# Changing a minibinder against a TIGR00156 family protein

The target is a TIGR00156 family protein from Enterobacteriaceae.

Target sequence: MVSSVEQPGYVQGGFTGPAPTQTSVSQAKKQWDDAWVVLEGNIIRQVGHELYEFRDSSGTVYVDIDNKYWMGQTASPADKVHIEGEVDRDWDGIKIDVKNIRVMK

Starting binder: MKKLSKAERERLERRLREVERLLEDHPRLRERFREDPEMRRAIEEELRRNPGESVPKVVERVMRKFARREGKGRAFAKMWRKVMEKARKRAAQ

Computed backbone of the complex, before any changes:
């Protein structure tokens, strides 16, 4: 695979290599358990206390978003969101354990 | 004979609502509880036979048995840790 790509913009240090690559719902469903994924799409409904249905052009997947990661943001189904987190495969099926969400207004 | 007093019936109903709350963030598992009569009967019987045992412990025991019959014991264990993590976090909020 391609070697790391340097990104400028550092000041007090920090990592300057490549960021995780955006994927799709369909590709996320092919990843190993605990694989990190980056998705863009819409949260189309809430189906549990911290569980939602997320959709992009390739499909839908359940996403688990702890209240603290919302950080005061709100999203309607029309708002595009950027989410990052881990694939979670278990007896209940597949979902994404979201660790970062950014609503794109 | 599986006759229940009014008090026993009311207690069972309360504990079944606790099952629903426990599974709140696991809608596929909650649907399985609601839609699988063998699993639902097993949970109800185990709750009835163990009135002092916590709902999460009863549910775990029954569902683990079902998962093991499917060859999915390790997948169940992973999922159950997350079920309990969510439940503890709700109780702390």
């Amino acid at each position: 695979m391609v070697s790391s790509v340097e990104q400028p913009g550092y000041v007090q240090g920090g990592f300057t290599g490549p960021a995780p690559t955006q994927t799709s719902v369909s590709q996320a469903k092919k990843q190993w358990d605990d694989a990190w994924v980056v998705l863009e799409g819409n949260i189309i409904r809430q189906v549990g206390h911290e569980l939602y249905e997320f959709r992009d052009s390739s499909g839908t997947v359940y996403v688990d978003i702890d209240n603290k990661y919302w950080m005061g943001q709100t999203a309607s189904p029309a708002d595009k969101v950027h989410i990052e987190g881990e694939v979670d495969r278990d007896w209940d099926g597949i979902k994404i354990d979201v660790k970062n969400i950014r609503v794109m207004k | 004979m599986k006759k229940l007093s009014k008090a026993e019936r009311e207690r069972l109903e309360r504990r079944l609502r606790e099952v629903e709350r426990l599974l709140e963030d696991h809608p596929r598992l909650r649907e399985r509880f609601r839609e699988d009569p063998e699993m639902r009967r097993a949970i109800e019987e185990e709750l009835r036979r163990n009135p002092g045992e916590s709902v999460p412990k009863v549910v775990e025991r029954v569902m683990r048995k079902f998962a093991r019959r499917e060859g999915k014991g390790r997948a169940f264990a992973k999922m159950w840790r997350k079920v309990m993590e969510k439940a503890r976090k709700r109780a702390a909020q």

Every structure and binding outcome here is predicted by a model, and none has been measured.

## Pro27Val

What happens when the binder's Pro27, in helix 2 against the target's Leu51, becomes valine? The prediction is essentially unchanged. Val27 touches both Leu51 and the target's Tyr62, but the extra contact brings no clear benefit. The starting design remains the reference.

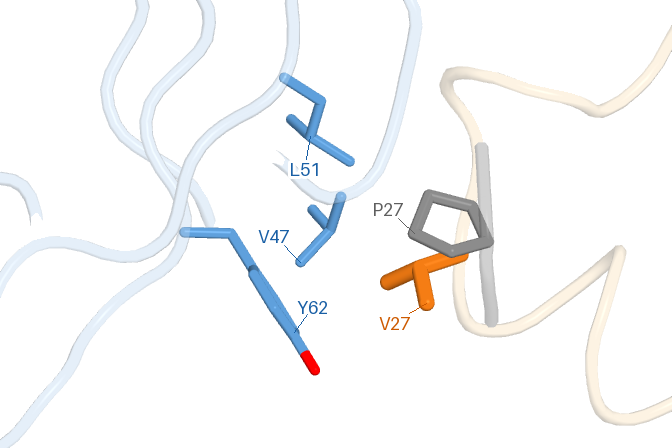
Pro27Val beside the target's Val47, Leu51 and Tyr62, with the old side chain gray, the new one orange and target residues blue. Each close-up shows one of several predicted models, with close polar atoms joined by dashes; a bond that most other predictions lack is treated as absent in the text.

## His26Phe

The binder's loop residue His26 only grazes the target's Asp92, so what does phenylalanine do there? It brings a large predicted gain. Phe26 rests against Asp92, and the binder's Asp25 now reaches the target's Leu51. The nonpolar ring may seat this loop better. This variant becomes the reference.

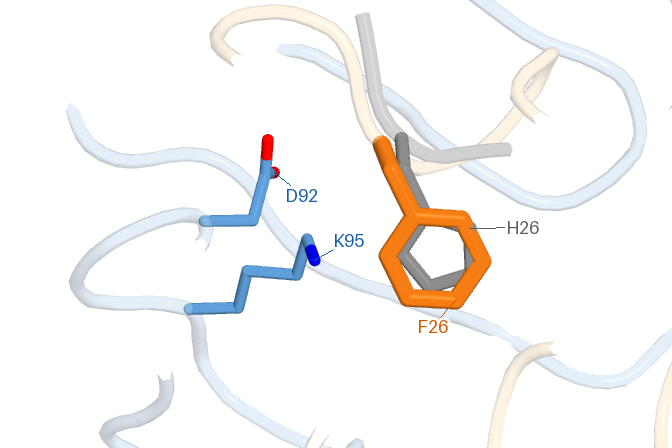
His26Phe with the target's Asp92 and Lys95.

## Met63Trp and Ala75Lys

Met63, in binder helix 4, touches the target's Trp91. Ala75, in helix 5, touches that residue and Asp90 and shares a backbone hydrogen bond with Trp91. How do tryptophan and lysine compare?

The result is a predicted gain, and both changes enter the reference. The contact partners stay the same. Trp63 may enclose Trp91 more fully, and Lys75 may complement the negative Asp90, but their contributions cannot be separated.

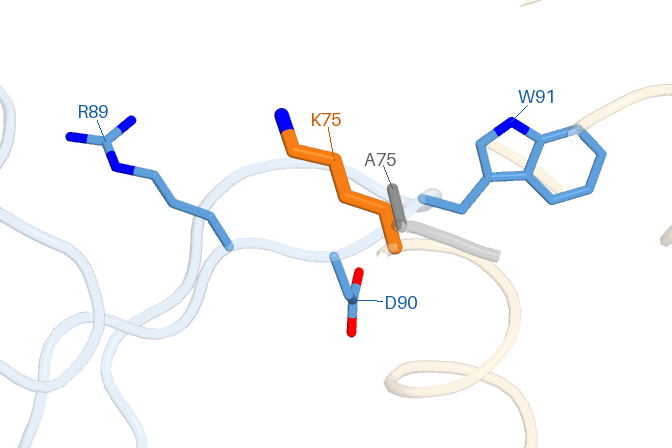
Ala75Lys with the target's Arg89, Asp90 and Trp91.

## Asp25Asn

The binder's Asp25 hydrogen-bonds to the backbone of the target's His49 and Glu50, touches both and Leu51, and lies near the negative Glu50 and Asp64. What follows from neutralizing it?

A predicted loss follows, so Asp25 stays. Asn25 keeps the hydrogen bonds but gives up the packing. That close fit apparently matters more than relief from charge repulsion.

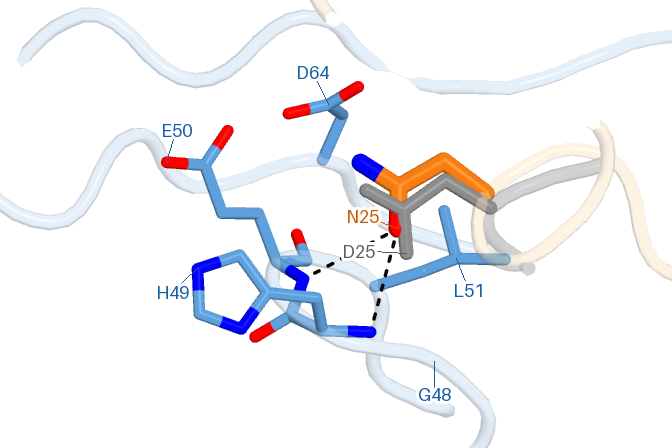
Asp25Asn with the target's His49, Glu50, Leu51 and Asp64.

## Lys72Arg and Lys89Met

In binder helix 5, Lys72 lies against the target's Trp91, while Lys89 forms salt bridges with its Glu50 and Asp66. How do arginine and methionine fare? The predicted loss is large, and neither is kept. Arg72 still touches Trp91, but Met89 has no lasting partner. The missing salt bridges are a plausible cause, although neither change is tested alone.

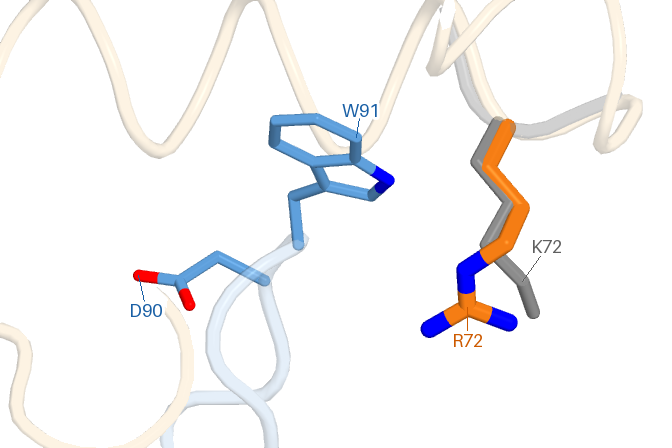
Lys72Arg with the target's Asp90 and Trp91.

## Asp25Arg and Met79Tyr

What if the binder's Asp25, bonded to the target's His49 and Glu50, becomes arginine, while Met79, in helix 5 against the target's Asp90 and Trp91, becomes tyrosine? The pair is set aside after a large predicted loss. The model cannot place this binder reliably, so contacts offer no explanation and neither change can be singled out.

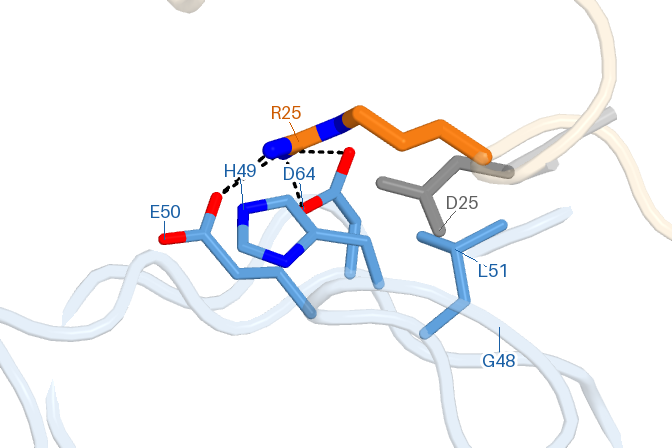
Asp25Arg with the target's His49, Glu50, Leu51 and Asp64.

## Phe26Ala and Arg30Lys

The binder's Phe26 leans on the target's Asp92, and Arg30, in helix 2, brushes the target's Val47. What do smaller side chains do? They give a predicted loss and are dropped. Ala26 still touches Asp92, while Lys30 makes no consistent contact. Losing the ring may be the cost, which would fit the His26Phe result, but Lys30 could contribute.

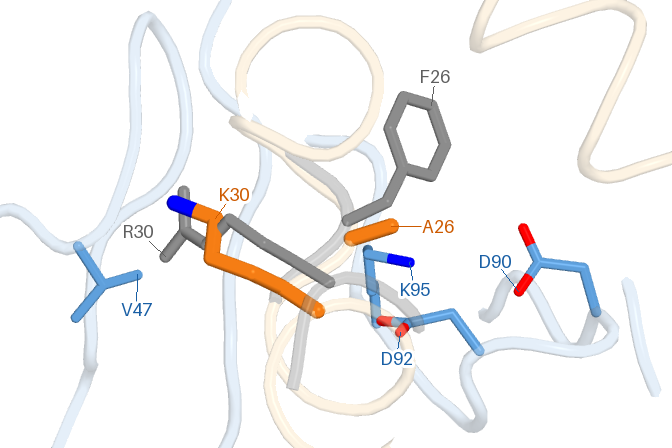
Phe26Ala and Arg30Lys with the target's Val47, Asp90, Asp92 and Lys95.

## Leu29Ile

Leu29, in binder helix 2, touches the target's Trp91 and hydrogen-bonds through its backbone to Asp92. Does swapping it for its isomer matter? It does, with a predicted gain that makes this variant the reference. Ile29 keeps both interactions and also nestles against Asp92, as does the binder's Met79. Branching nearer the backbone seems to fit this target loop better.

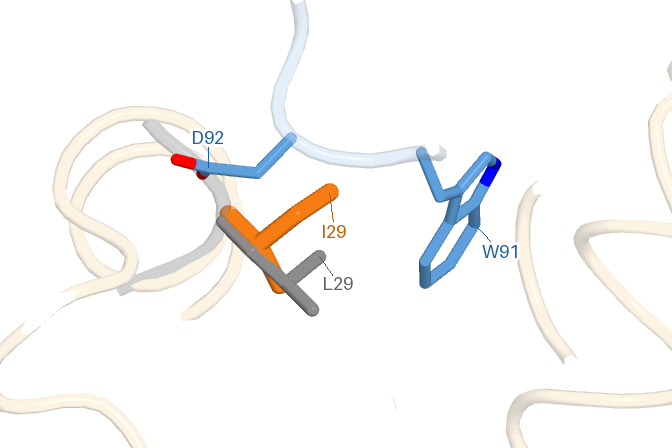
Leu29Ile with the target's Trp91 and Asp92.

## Glu70Val

Glu70, in binder helix 4, hydrogen-bonds to the target's Trp91. How does a nonpolar valine compare? The model predicts a loss, and Glu70 stays. Val70 makes no stable contact, and the binder's Phe66 also parts from Trp91. A new salt bridge from the binder's Arg28 to the target's Asp92 does not compensate. Even a mostly hydrophobic pocket probably benefits from a polar partner for tryptophan's ring NH.

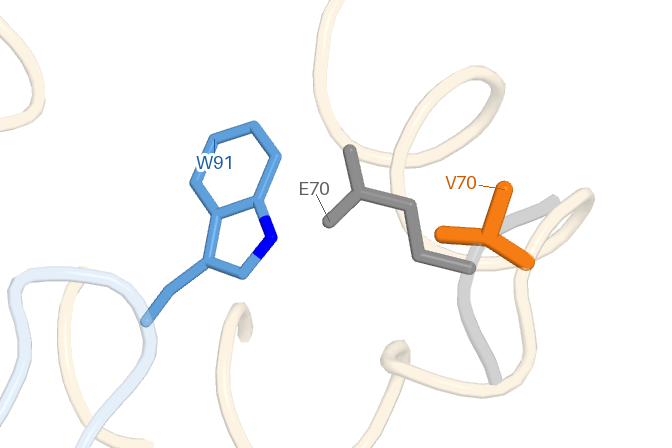
Glu70Val with the target's Trp91.

## Phe66Trp

What does a larger ring do at Phe66, which touches the target's Trp91 from binder helix 4? The prediction holds about level, and the reference stands. Trp66 no longer touches the target consistently, suggesting that this particular contact is dispensable.

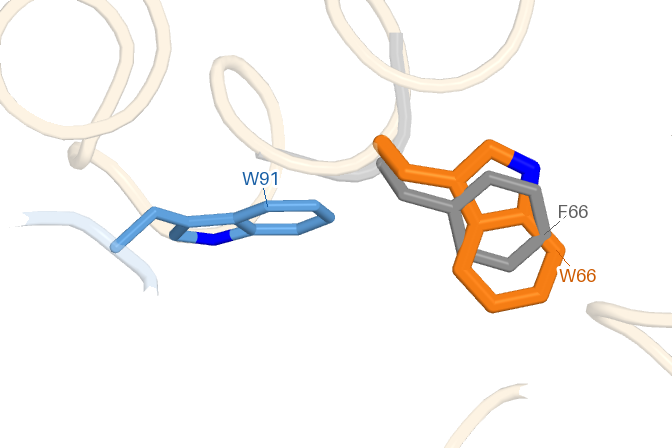
Phe66Trp with the target's Trp91.

## Phe26Leu and Lys78Asn

The binder's Phe26 meets the target's Asp92. Lys78, in helix 5, forms salt bridges with the target's Asp33 and Asp88, bonds to its Arg89 backbone and touches Asp90. What happens with leucine and asparagine?

A large predicted loss rules out the pair. Leu26 still reaches Asp92, but Asn78 holds none of the lysine's contacts. A short, neutral side chain is probably ill suited to this acidic patch, though removing the ring at 26 may also count.

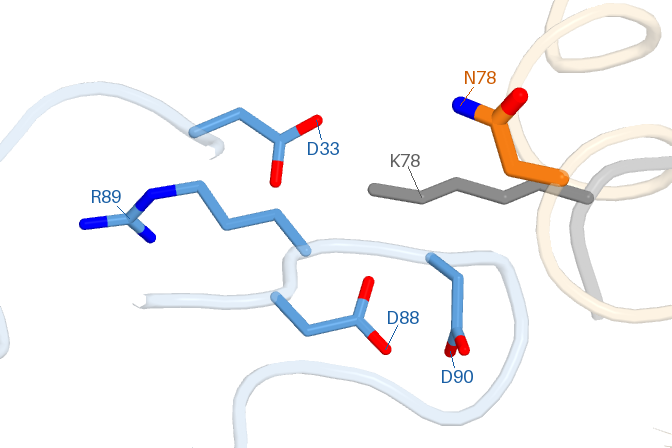
Lys78Asn with the target's Asp33, Asp88, Arg89 and Asp90.

## Arg28Ala and Phe76Met

Arg28, in binder helix 2, lies against the target's Tyr62 and Asp92 and hydrogen-bonds to the backbone of Asp92 and Ile94. Phe76, in helix 5, touches the target's Trp91. How do alanine and methionine do?

They yield a predicted loss and are not retained. Met76 still meets Trp91. Ala28 keeps its own backbone bond and contact with Asp92 but loses the arginine's other interactions, which may account for part of the decline.

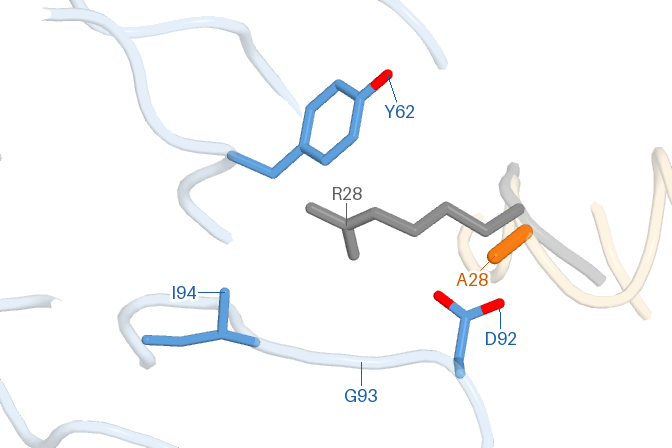
Arg28Ala with the target's Tyr62, Asp92, Gly93 and Ile94.

## Phe76Tyr

What does one added hydroxyl do to the binder's Phe76, beside the target's Trp91? It produces a predicted loss, so phenylalanine stays. Tyr76 still touches Trp91, while the binder's Lys82 stops resting on the target's Asp90. The hydroxyl may fit poorly here, but the contacts give no clear explanation.

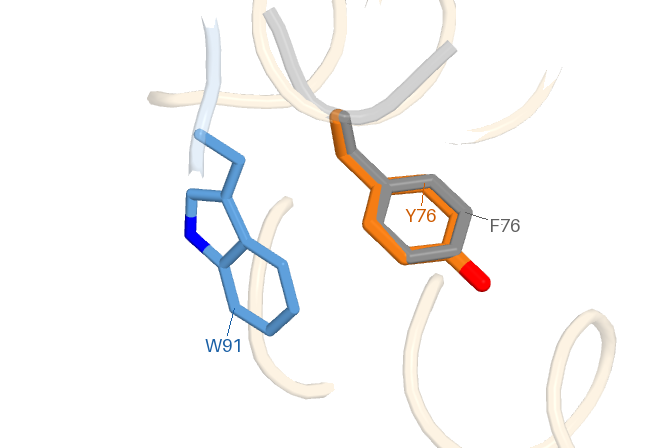
Phe76Tyr with the target's Trp91.

## Ile29His

The binder's Ile29 touches the target's Trp91 and Asp92. How does a polar ring serve there? The predicted loss is large, and Ile29 is retained. His29 adds a hydrogen bond to Asp92, but the binder's Arg28 loses its bond to the target's Ile94, and the binder's Met39 leaves Trp91. Shape appears to outweigh an extra hydrogen bond.

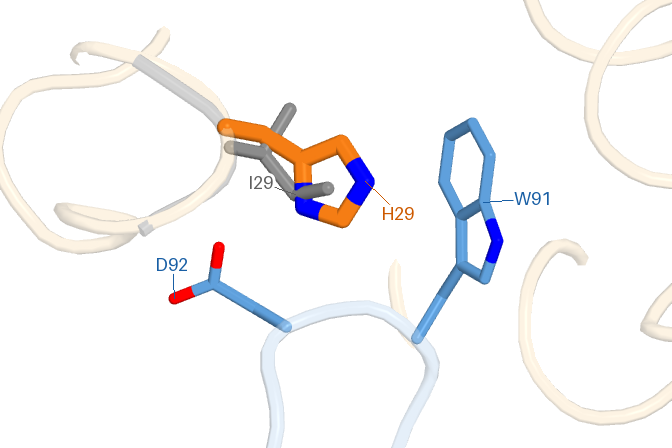
Ile29His with the target's Trp91 and Asp92.

## Ala67Val

Ala67, in binder helix 4, sits against the target's Trp91. What do two more carbons do? They cause a large predicted loss, leaving the reference as it is. Val67 still touches Trp91, but the binder's Arg28 loses the target's Tyr62 and its bonds to the Asp92 and Ile94 backbone. The added bulk may push the target loop out of position.

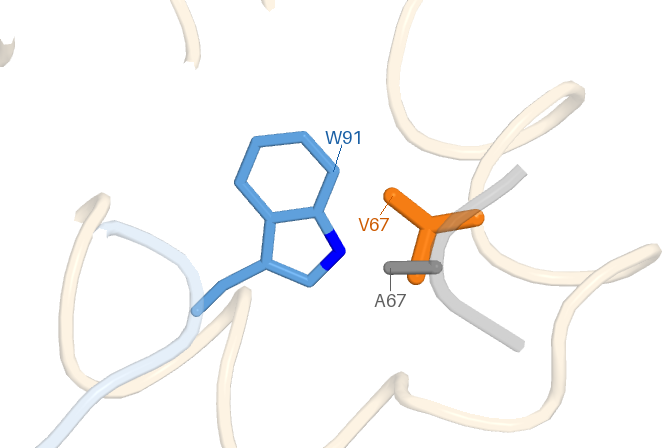
Ala67Val with the target's Trp91.

## Arg28Gly and Lys75Leu

The binder's Arg28 holds the target's Tyr62, Asp92 and Ile94, while Lys75 touches the target's Asp90 and shares a backbone bond with Trp91. What comes of glycine and leucine?

The outcome is a large predicted loss, and both are discarded. Leu75 touches Arg89 and Trp91 without that bond. The backbones of the binder's Gly28 and Ile29 now bond to Asp90 instead of Asp92, and Ile29 leaves Trp91. The target loop seems to have slipped, and either change could be responsible.

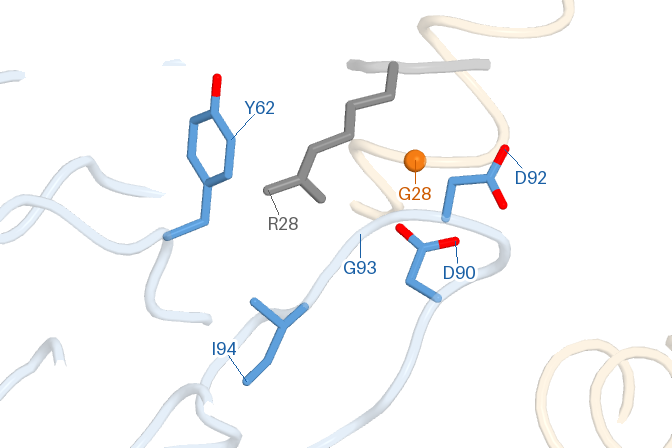
Arg28Gly with the target's Tyr62, Asp90, Asp92, Gly93 and Ile94.

## Arg32Ile

Arg32, in binder helix 2, only skims the target's Trp91. What does isoleucine do there? It gives a predicted loss and is not adopted. Ile32 has no regular target contact, the binder's Glu70 loses its bond to Trp91, and Lys82 loses its salt bridge to the target's Asp90. Arg32 may support the site indirectly.

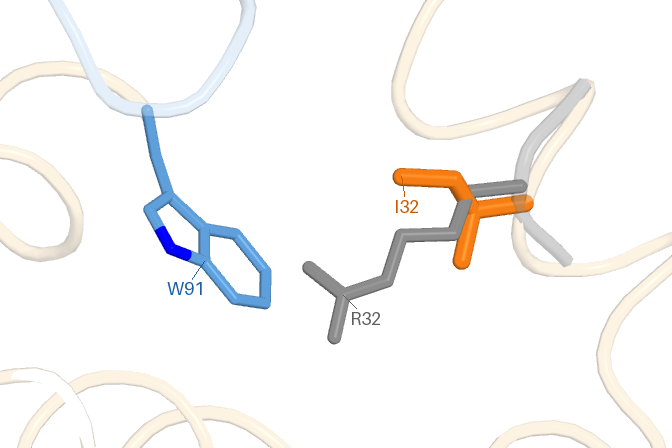
Arg32Ile with the target's Trp91.

## The resulting design

The best design carries His26Phe, Leu29Ile, Met63Trp and Ala75Lys. It shows a large predicted gain over the start, and its interface is modelled with confidence.

Final binder: MKKLSKAERERLERRLREVERLLEDFPRIRERFREDPEMRRAIEEELRRNPGESVPKVVERVWRKFARREGKGRKFAKMWRKVMEKARKRAAQ

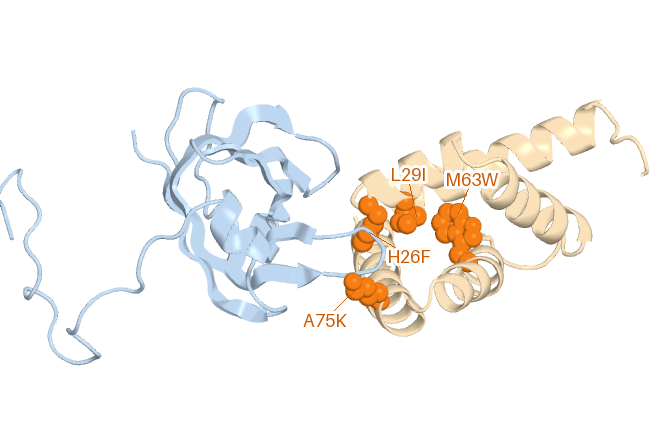
The final complex, with the target pale blue, the binder pale orange and side chains that differ from the start as orange spheres.

## What this target wants from a binder

The predictions favor a snug pocket around the target's Trp91, lined by the binder's Ile29, Met39, Trp63, Phe76 and Met79, with a small alanine at 67 and a hydrogen bond from Glu70. Nearby, they favor Phe26 against the target's Asp92, Arg28 bonding to the target's backbone at 92 and 94, and Asp25 bonding to it at 49 and 50.

Along binder helix 5, the favored design sets lysines at 75, 78, 82, 86 and 89 against the target's acidic surface, though none is changed in isolation. Binder positions 27 and 66 each tolerate the substitution tried.

The predictions argue against added bulk at binder position 67, polar rings at 29 or 76, neutralizing Asp25, and branched nonpolar replacements for Arg32 or Glu70. Paired changes also suggest caution about removing Arg28, Lys78 or Lys89.